# Single substitutions in a nanobody against a RelE/ParE family toxin

The target is a RelE/ParE family toxin from a type II toxin-antitoxin system of Enterobacterales. The modelled binding site centres on its N-terminal strand and the helix that follows, where acidic side chains surround a patch of nonpolar surface.

Target sequence: MFELLYHPEAAEEVEDLPGALRGKMARLLDQLEQRGNGLRYPLTRPVRDSLFELRASGSDIARTLFVFQKGKRIYILRCFVKKGDKTPPPEIELALKRLEDMTHG

Starting nanobody (VHH, 118 residues): EVQLVESGGGLVQPGRSLTLSCAASGFTVKYFVMGWYRQAPGKQRELVAAIQSRTPYYADSVKGRFTISRDNAKNSIYLQMNSLRPEDTALYYCARLLKPYDTESAVWGQGTQVTVSS

The two are predicted to dock like this:
């Protein structure tokens, strides 16, 4: 079992998802906690560098950007609703900044 | 609206036990660092315990006596306080934290009084 560690702003973004997407994302986050790197495409996919994307599909697509860390830990860095097919570079840059916030003190 | 409501405080004799409860509303405790702080008269507010995911953190003065826990189904956190001492007398606050040991941007409850005296 893995341990999910939320950046505070990412926690709020998950809370703010529209109803059905929030429920779907919560279930995917539970699966990620249980399975970690065993949770595979198409539910997860690599994005850039160490970043991965968790995908909750519906009428829109909610996405959660995360990284694996040592000791079976997973940092949850950004959650947003995607309007296009690709993860926009500003979302990637925000997630990487939040990763630095969580790993540097 | 984010709210934290503490309960379970009271007057107890040294060596006895109390359980404090904190009910959260307006957010899901599972996603956040949660903690207990206390403030005795004339002293600064100090960490008692925090929990991040499944990992507890304790002040040295309470290790082995106090246990923090979280019940995600009830959206609540608890502090089991055993072997209480007069120096544990304080107003106990539930908090939502950015990090363990960090009160910057914390959200506080109203506090519940714990008094330990013979």
């Amino acid at each position: 079992m893995f341990e999910l560690l939320y950046h505070p702003e990412a926690a709020e973004e998950v809370e703010d998802l529209p109803g059905a997407l929030r429920g779907k994302m919560a279930r995917l986050l539970d699966q990620l906690e249980q399975r970690g790197n065993g949770l595979r495409y198409p539910l997860t996919r690599p994005v850039r560098d160490s970043l991965f994307e968790l995908r909750a599909s519906g009428s829109d697509i909610a996405r959660t950007l995360f990284v694996f860390q040592k000791g079976k830990r997973i940092y949850i860095l950004r959650c947003f609703v995607k309007k296009g097919d690709k993860t926009p570079p500003p979302e990637i840059e925000l997630a990487l900044k939040r990763l630095e916030d969580m790993t540097h003190g | 609206e984010v709210q934290l409501v503490e309960s379970g405080g009271g007057l107890v004799q040294p060596g006895r036990s109390l359980t404090l409860s904190c009910a959260a509303s307006g957010f899901t405790v599972k996603y956040f660092v949660m903690g207990w702080y206390r403030q005795a008269p004339g002293k600064q507010r100090e960490l008692v315990a925090a929990i991040q995911s499944r990992t507890p953190y304790y002040a040295d003065s309470v290790k082995g006596r106090f246990t923090i826990s979280r019940d995600n189904a009830k959206n609540s956190i608890y502090l089991q306080m055993n072997s209480l001492r007069p120096e544990d007398t304080a107003l106990y606050y539930c908090a939502r934290l950015l990090k363990p040991y960090d009160t910057e941007s914390a959200v506080w409850g109203q506090g519940t009084q714990v008094t330990v005296s013979s």

All structures and binding outcomes described here come from computational prediction rather than measurement. Residues are numbered sequentially along each chain, without an antibody numbering scheme. Each round makes one substitution in the parent sequence, meaning the best binder design up to that point.

1. Y31H changes a CDR1 tyrosine that lies against target residues Y6, A11 and V14. With histidine introduced, the predicted affinity for the target falls sharply, and the parent sequence is kept. The variant cannot be placed reliably on the target. Histidine is smaller and more polar than tyrosine, so it probably covers this nonpolar patch less well.

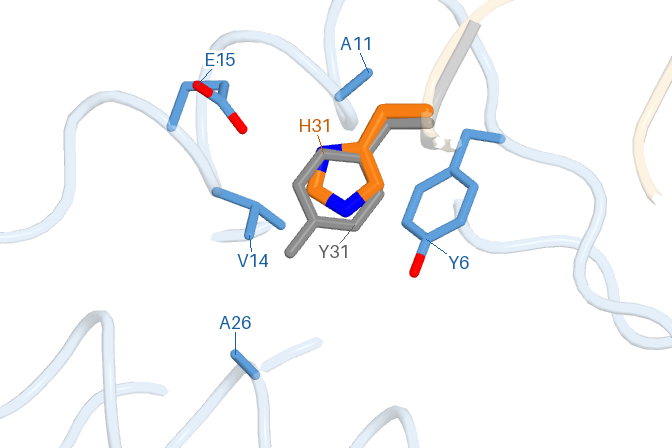
Y31H laid onto the earlier design's pose, with the old side chain in gray, the new one in orange, and target residues Y6, A11, V14, E15 and A26 in blue. Each close-up shows one of several predicted models, with close polar atoms joined by dashes; the text follows the consensus of the predictions, so the two can differ.

2. T55Y replaces a CDR2 threonine that forms a hydrogen bond with target E3. What this variant does to modelled binding is reduce it greatly, so T55 stays. No dependable arrangement of the complex emerges. A plausible reason is that the aromatic ring is too bulky for the space a short threonine occupies beside the target strand.

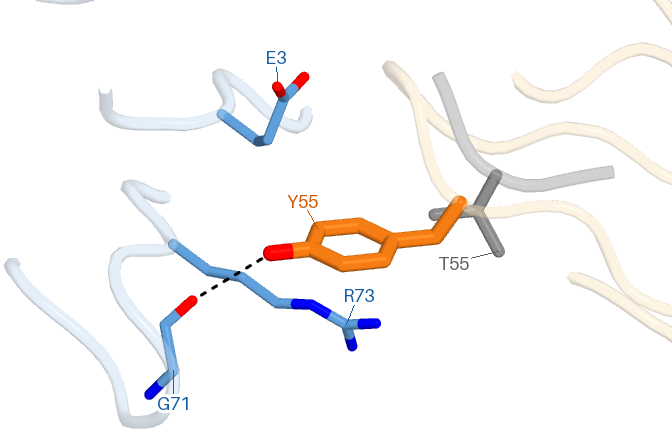
T55Y with target residues E3, G71 and R73.

3. R96H alters the CDR3 arginine that makes a salt bridge with target E12. When it is tried, binding drops steeply according to the model, and the arginine is retained. The position of the variant on the target is uncertain. Histidine is shorter and mostly uncharged at neutral pH, which likely leaves it unable to pair with the glutamate in the same way.

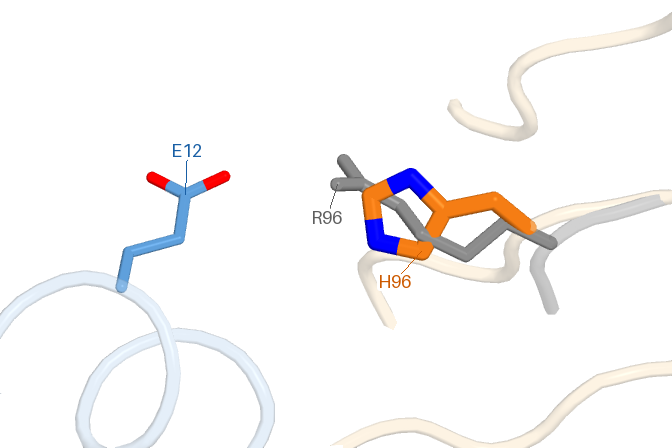
R96H with target residue E12.

4. Y31A removes the ring that rests on target Y6, A11 and V14. The substitution is predicted to make the nanobody a far looser binder than the parent sequence, and it is discarded. The model settles on no convincing binding mode. Together with the histidine result, this suggests that the patch needs broad coverage, which neither a methyl group nor a small polar ring supplies.

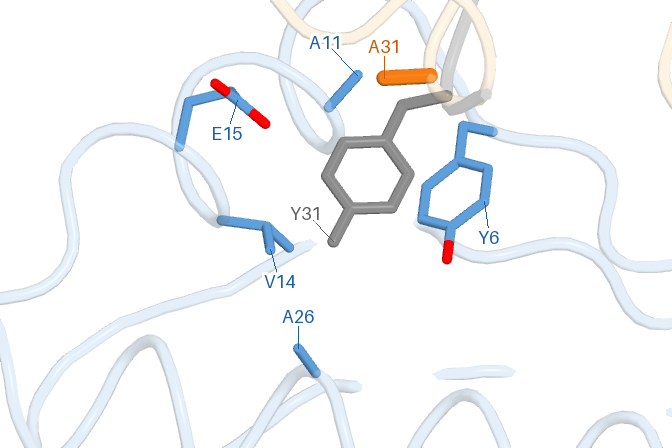
Y31A laid onto the earlier design's pose, with target residues Y6, A11, V14, E15 and A26.

5. F27L exchanges a CDR1 phenylalanine that only grazes target E15. As for the outcome, the variant is predicted to bind more tightly, and it becomes the parent sequence. Leucine has equally marginal contact with E15, while binder R54 no longer rests against target M1. These contacts do not explain the gain. Leucine may fit better within the nanobody and so influence how CDR1 is presented.

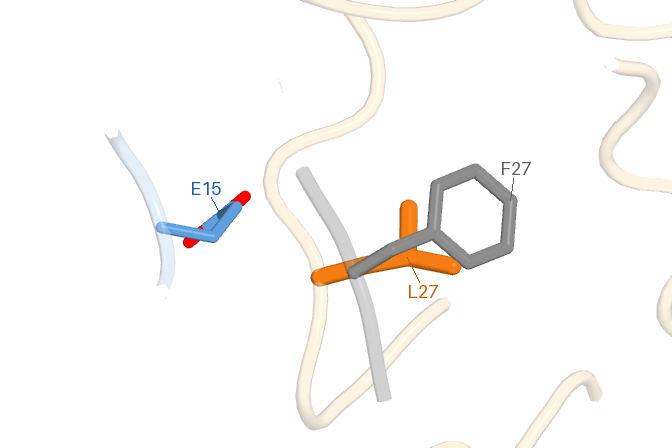
F27L with target residue E15.

6. L27Y puts tyrosine in place of the leucine that now brushes target E15. With this change, computed affinity falls by a wide margin, and L27 is kept. There is no trustworthy complex from which to read new contacts. If this side chain helps to seat CDR1, a ring bearing a polar hydroxyl may be especially hard to accommodate.

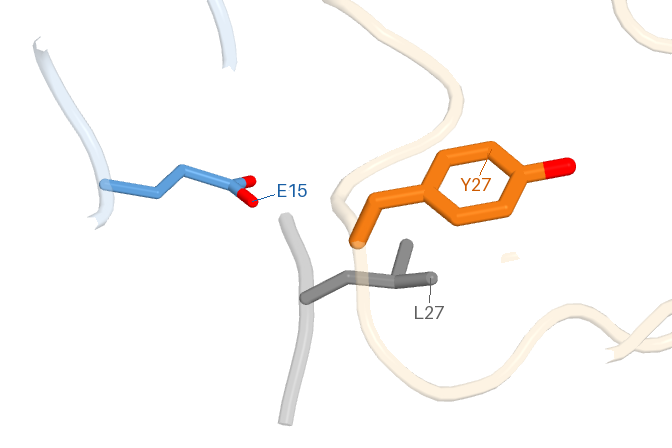
L27Y with target residue E15.

7. F32Y adds a hydroxyl to the CDR1 phenylalanine that, in the current parent sequence, lies across target A11, E12 and E15. Its effect on predicted binding is to reduce it, so F32 remains. Tyrosine keeps contact with A11 and E15 but loses E12. The hydroxyl may force the ring to shift, spoiling its fit along the helix.

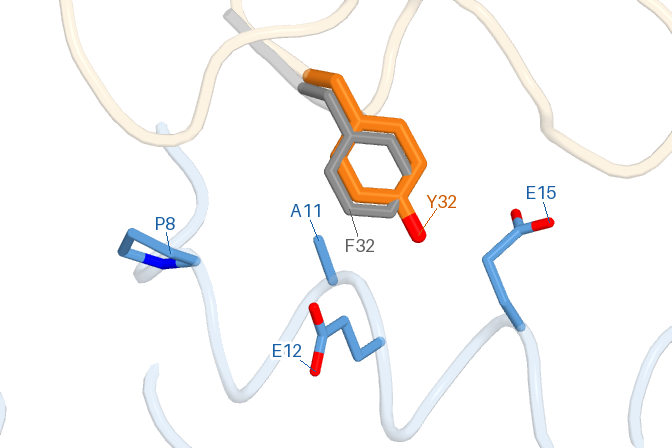
F32Y with target residues P8, A11, E12 and E15.

8. K30Y replaces the CDR1 lysine that forms a salt bridge with target D30. On trying tyrosine, the model reports a large drop in binding, and the parent sequence stands. The variant has no well-defined placement on the target. Loss of the charge pair is the likely cause, although the rigid ring could also fit poorly where a flexible lysine sits.

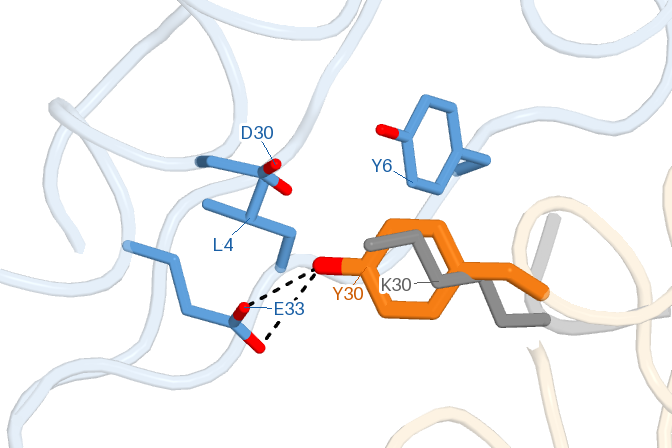
K30Y with target residues L4, Y6, D30 and E33.

9. L98R changes a CDR3 leucine in contact with target P8. By prediction, it makes the nanobody a tighter binder, and it is carried forward alongside F27L. Arginine preserves the contact with P8 and adds a salt bridge to target E9. Its aliphatic stem appears to do the work of the leucine, while its charged tip reaches an acidic neighbour.

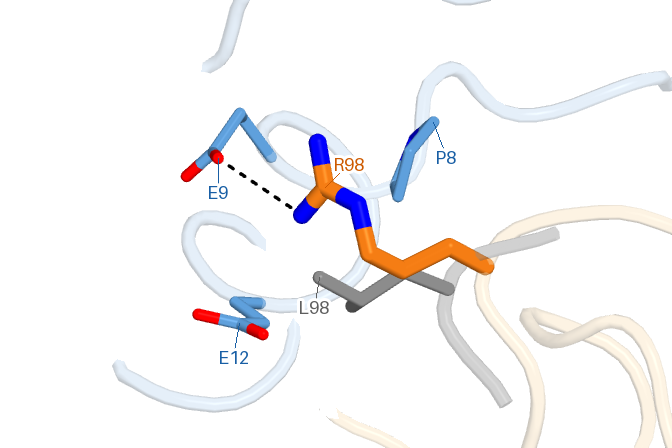
L98R with target residues P8, E9 and E12.

10. K99W substitutes tryptophan for a CDR3 lysine that makes only glancing contact with target D101. In this case the nanobody is expected to bind the target more tightly, and K99W joins the parent sequence. Tryptophan lies against target H7, P8, D101 and M102. The broad indole ring spans the N-terminal segment and the C-terminal helix, probably burying surface that lysine leaves exposed.

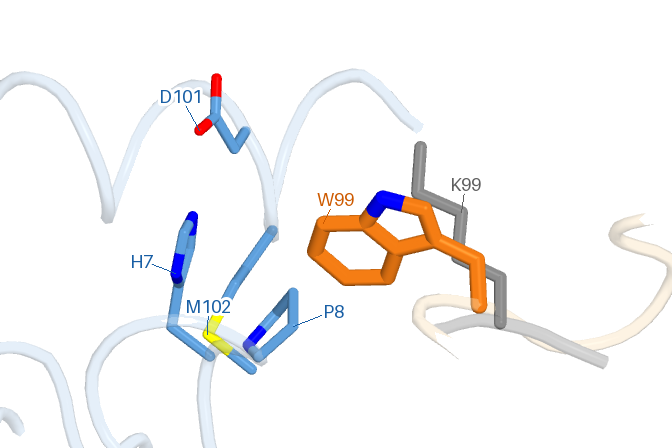
K99W with target residues H7, P8, D101 and M102.

11. W99R places arginine where tryptophan covers target H7, P8, D101 and M102. With arginine introduced, modelled affinity falls, and W99 is retained. The new residue forms a salt bridge with D101 but gives up the packing of the ring. At this position a charge pair seems to be worth less than broad surface contact.

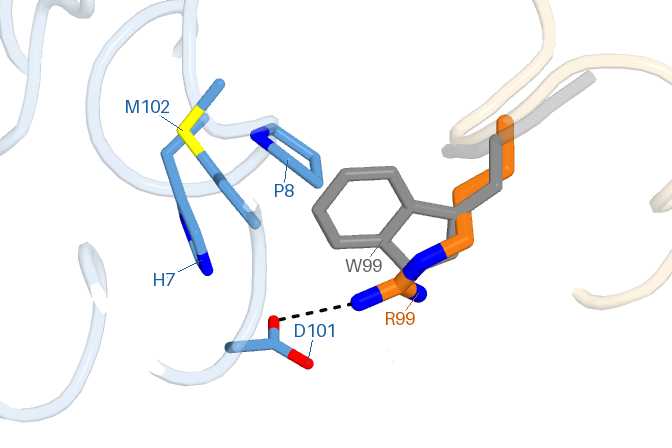
W99R with target residues H7, P8, D101 and M102.

12. W99Y offers a smaller aromatic residue to the surface that tryptophan contacts, target H7, P8, D101 and M102. What it does to computed binding is weaken it, leaving the parent sequence unchanged. Tyrosine makes no persistent contact with the target. Aromatic character alone therefore appears insufficient, and the size and shape of the indole probably matter.

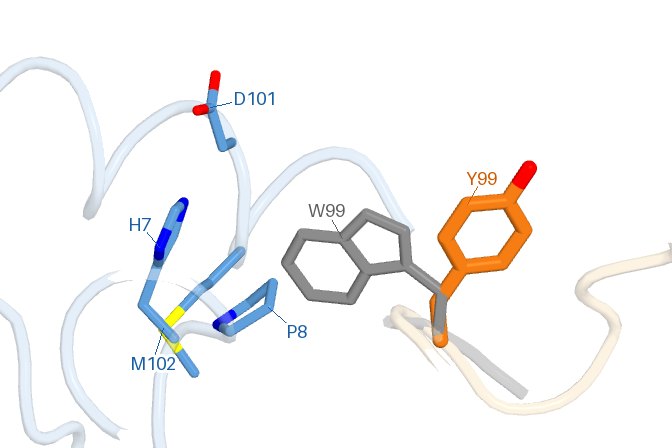
W99Y with target residues H7, P8, D101 and M102.

13. S105G removes the side chain of a CDR3 serine that has no lasting contact with the target. When glycine is tried, binding holds about steady in the model, and the parent sequence keeps S105. Glycine does not engage the target either. The position seems to lie outside the interface, and any added loop flexibility has no evident effect.

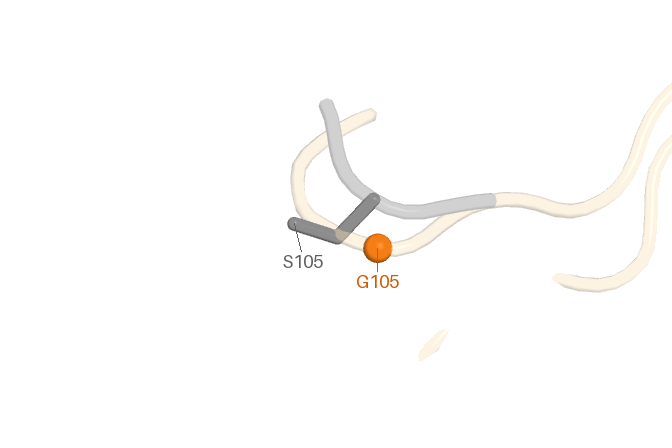
S105G, with no target residue close enough to be drawn.

14. L27F restores the starting phenylalanine in place of the leucine that skims target E15, now with R98 and W99 present. It is predicted to make the nanobody a looser binder, so leucine stays. Phenylalanine again scarcely reaches E15, and binder T55 regains a hydrogen bond to target E3 that the parent sequence lacks. The contacts do not account for the loss, but the preference for leucine agrees with round 5.

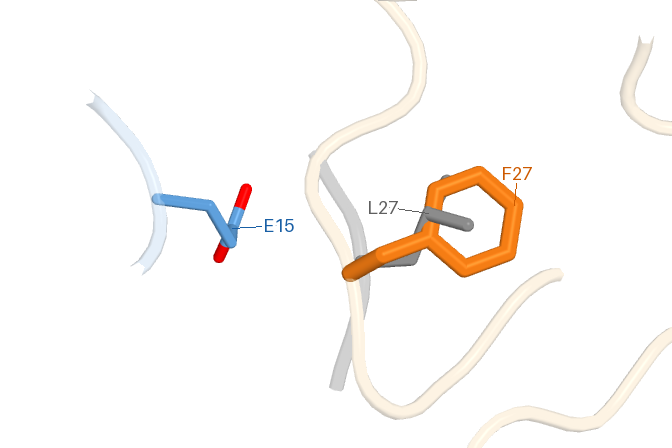
L27F with target residue E15.

15. T28P replaces a CDR1 threonine that hydrogen-bonds to target E15 through both its backbone and its side chain. As for this variant, it binds far more loosely in the prediction and is set aside. Proline still rests against E15, but the hydrogen bonds are gone. It has neither a backbone NH nor a hydroxyl to offer the carboxylate, which probably explains the loss, and its ring may also constrain the loop.

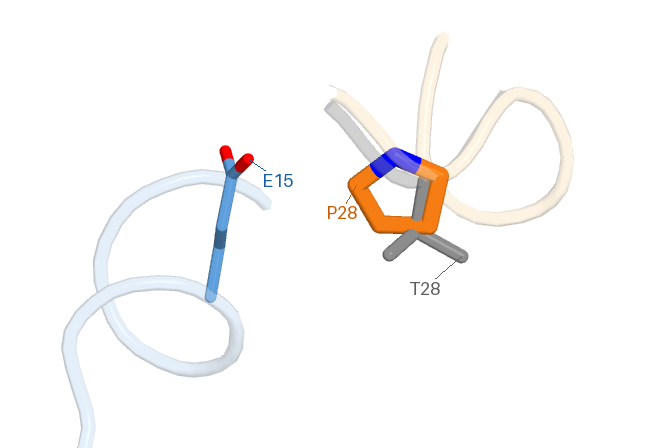
T28P with target residue E15.

16. L27N swaps the leucine at the fringe of target E15 for a polar residue of similar size. With asparagine in place, predicted affinity falls, and L27 is retained. Contact with E15 remains faint. Elsewhere, binder Y31 gains contact with target E15, and binder R54 regains its contact with target M1 and a salt bridge to target E33. These additions do not explain a decline, which may instead reflect poorer nonpolar packing within the nanobody.

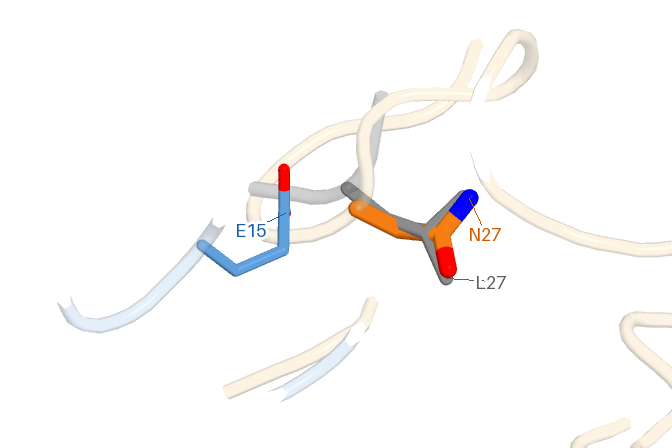
L27N with target residue E15.

17. R96D reverses the charge of the arginine paired with target E12. The effect on modelled binding is a large reduction, and R96 stays. The variant finds no reliable position on the target. Aspartate cannot make the salt bridge and probably repels the acidic helix. Since histidine also fares badly, the position appears to need a long, positively charged side chain.

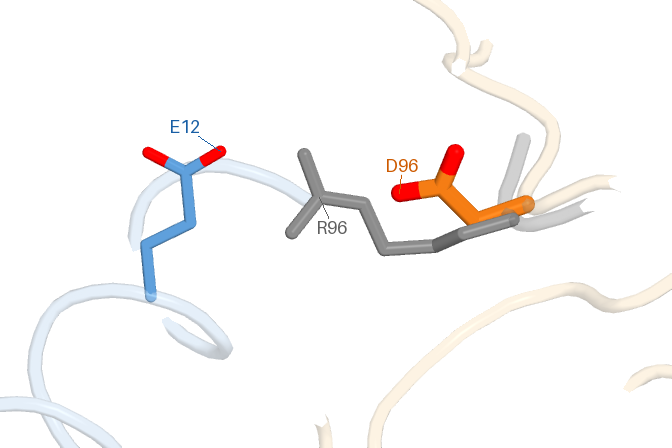
R96D with target residue E12.

18. F32K puts lysine in place of the phenylalanine that now sits on target A11 and E12. When it is tried, computed binding drops heavily, and the substitution is not kept. The nanobody adopts a different pose, in which K32 only grazes target E33. Although acidic residues line the original site, a flexible charged chain apparently cannot replace the flat ring that helps hold the nanobody there.

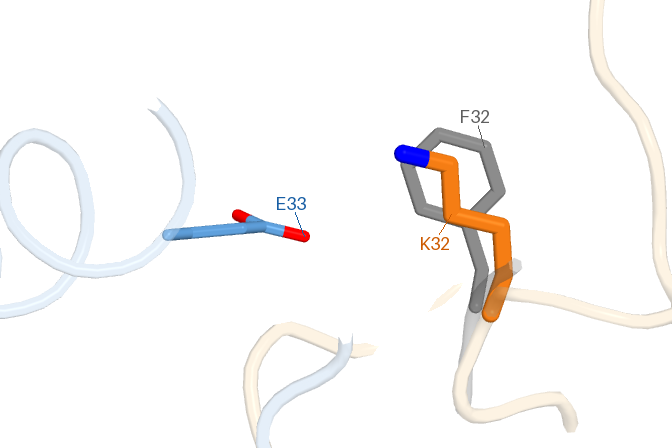
F32K with target residue E33, shown with the old binder laid onto the new pose.

19. R54E reverses the charge of a CDR2 arginine that lies against target E3 and hydrogen-bonds to it through the binder backbone. The nanobody is predicted to be neither appreciably tighter nor looser as a binder, and the parent sequence keeps R54. Glutamate preserves those interactions, and binder S53 gains contact with target L5. The tolerance probably arises because a backbone hydrogen bond does not depend on side-chain charge.

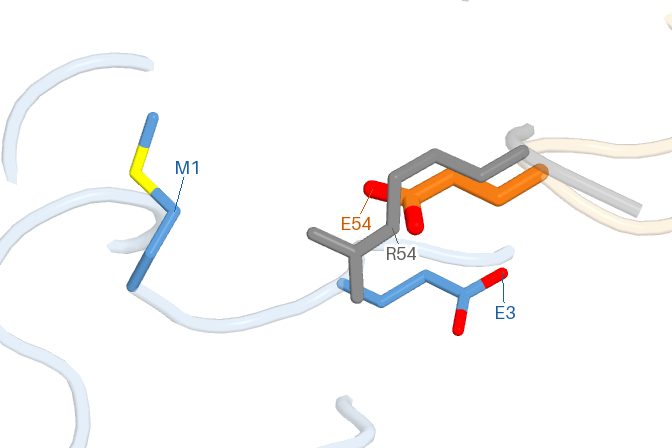
R54E with target residues M1 and E3.

The best design overall is the parent sequence established in round 10, carrying F27L, L98R and K99W. It is predicted to bind far better than the starting nanobody, and its interface is modelled with confidence.

Final sequence: EVQLVESGGGLVQPGRSLTLSCAASGLTVKYFVMGWYRQAPGKQRELVAAIQSRTPYYADSVKGRFTISRDNAKNSIYLQMNSLRPEDTALYYCARLRWPYDTESAVWGQGTQVTVSS

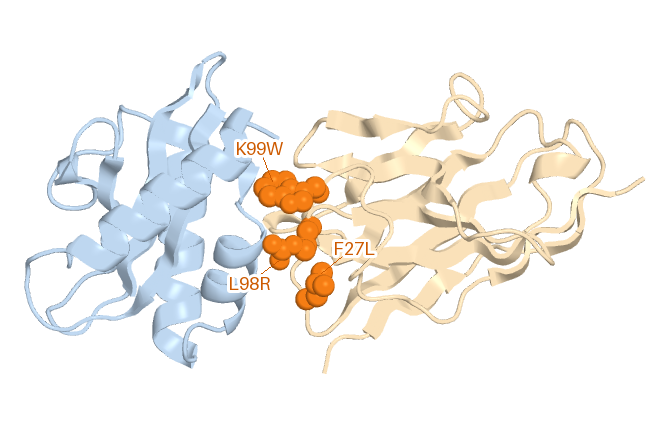
The whole final complex, with the target in pale blue, the binder in pale orange, and the side chains changed by F27L, L98R and K99W as orange spheres.

Against this target, the predictions favor a binder that covers the nonpolar surface with well-fitted rings and pairs with the surrounding acidic residues. Binder Y31 suits the patch formed by target Y6, A11 and V14, and binder F32 suits the helix face at target A11 and E12. Tryptophan at binder position 99 extends the interface over target H7, P8, D101 and M102, and is preferred to lysine, arginine or tyrosine.

The favored polar contacts come from long, positive side chains at binder K30, R96 and R98, which meet target D30, E12 and E9 respectively, and from binder T28, which donates hydrogen bonds to target E15. In CDR2, Q52, S53 and R54 lie along the target strand at L5 and E3. Leucine is the best residue tried at binder position 27, probably for reasons internal to the nanobody, while S105G and R54E make little difference.

The predictions argue against shrinking the binder's rings at positions 31 and 99, adding a hydroxyl or charge at 32, removing the positive charge at 30 or 96, and placing proline at 28 or tyrosine at 27 or 55. Although the site is acidic, they favor positive charge only where it reaches a specific partner without displacing a well-packed ring.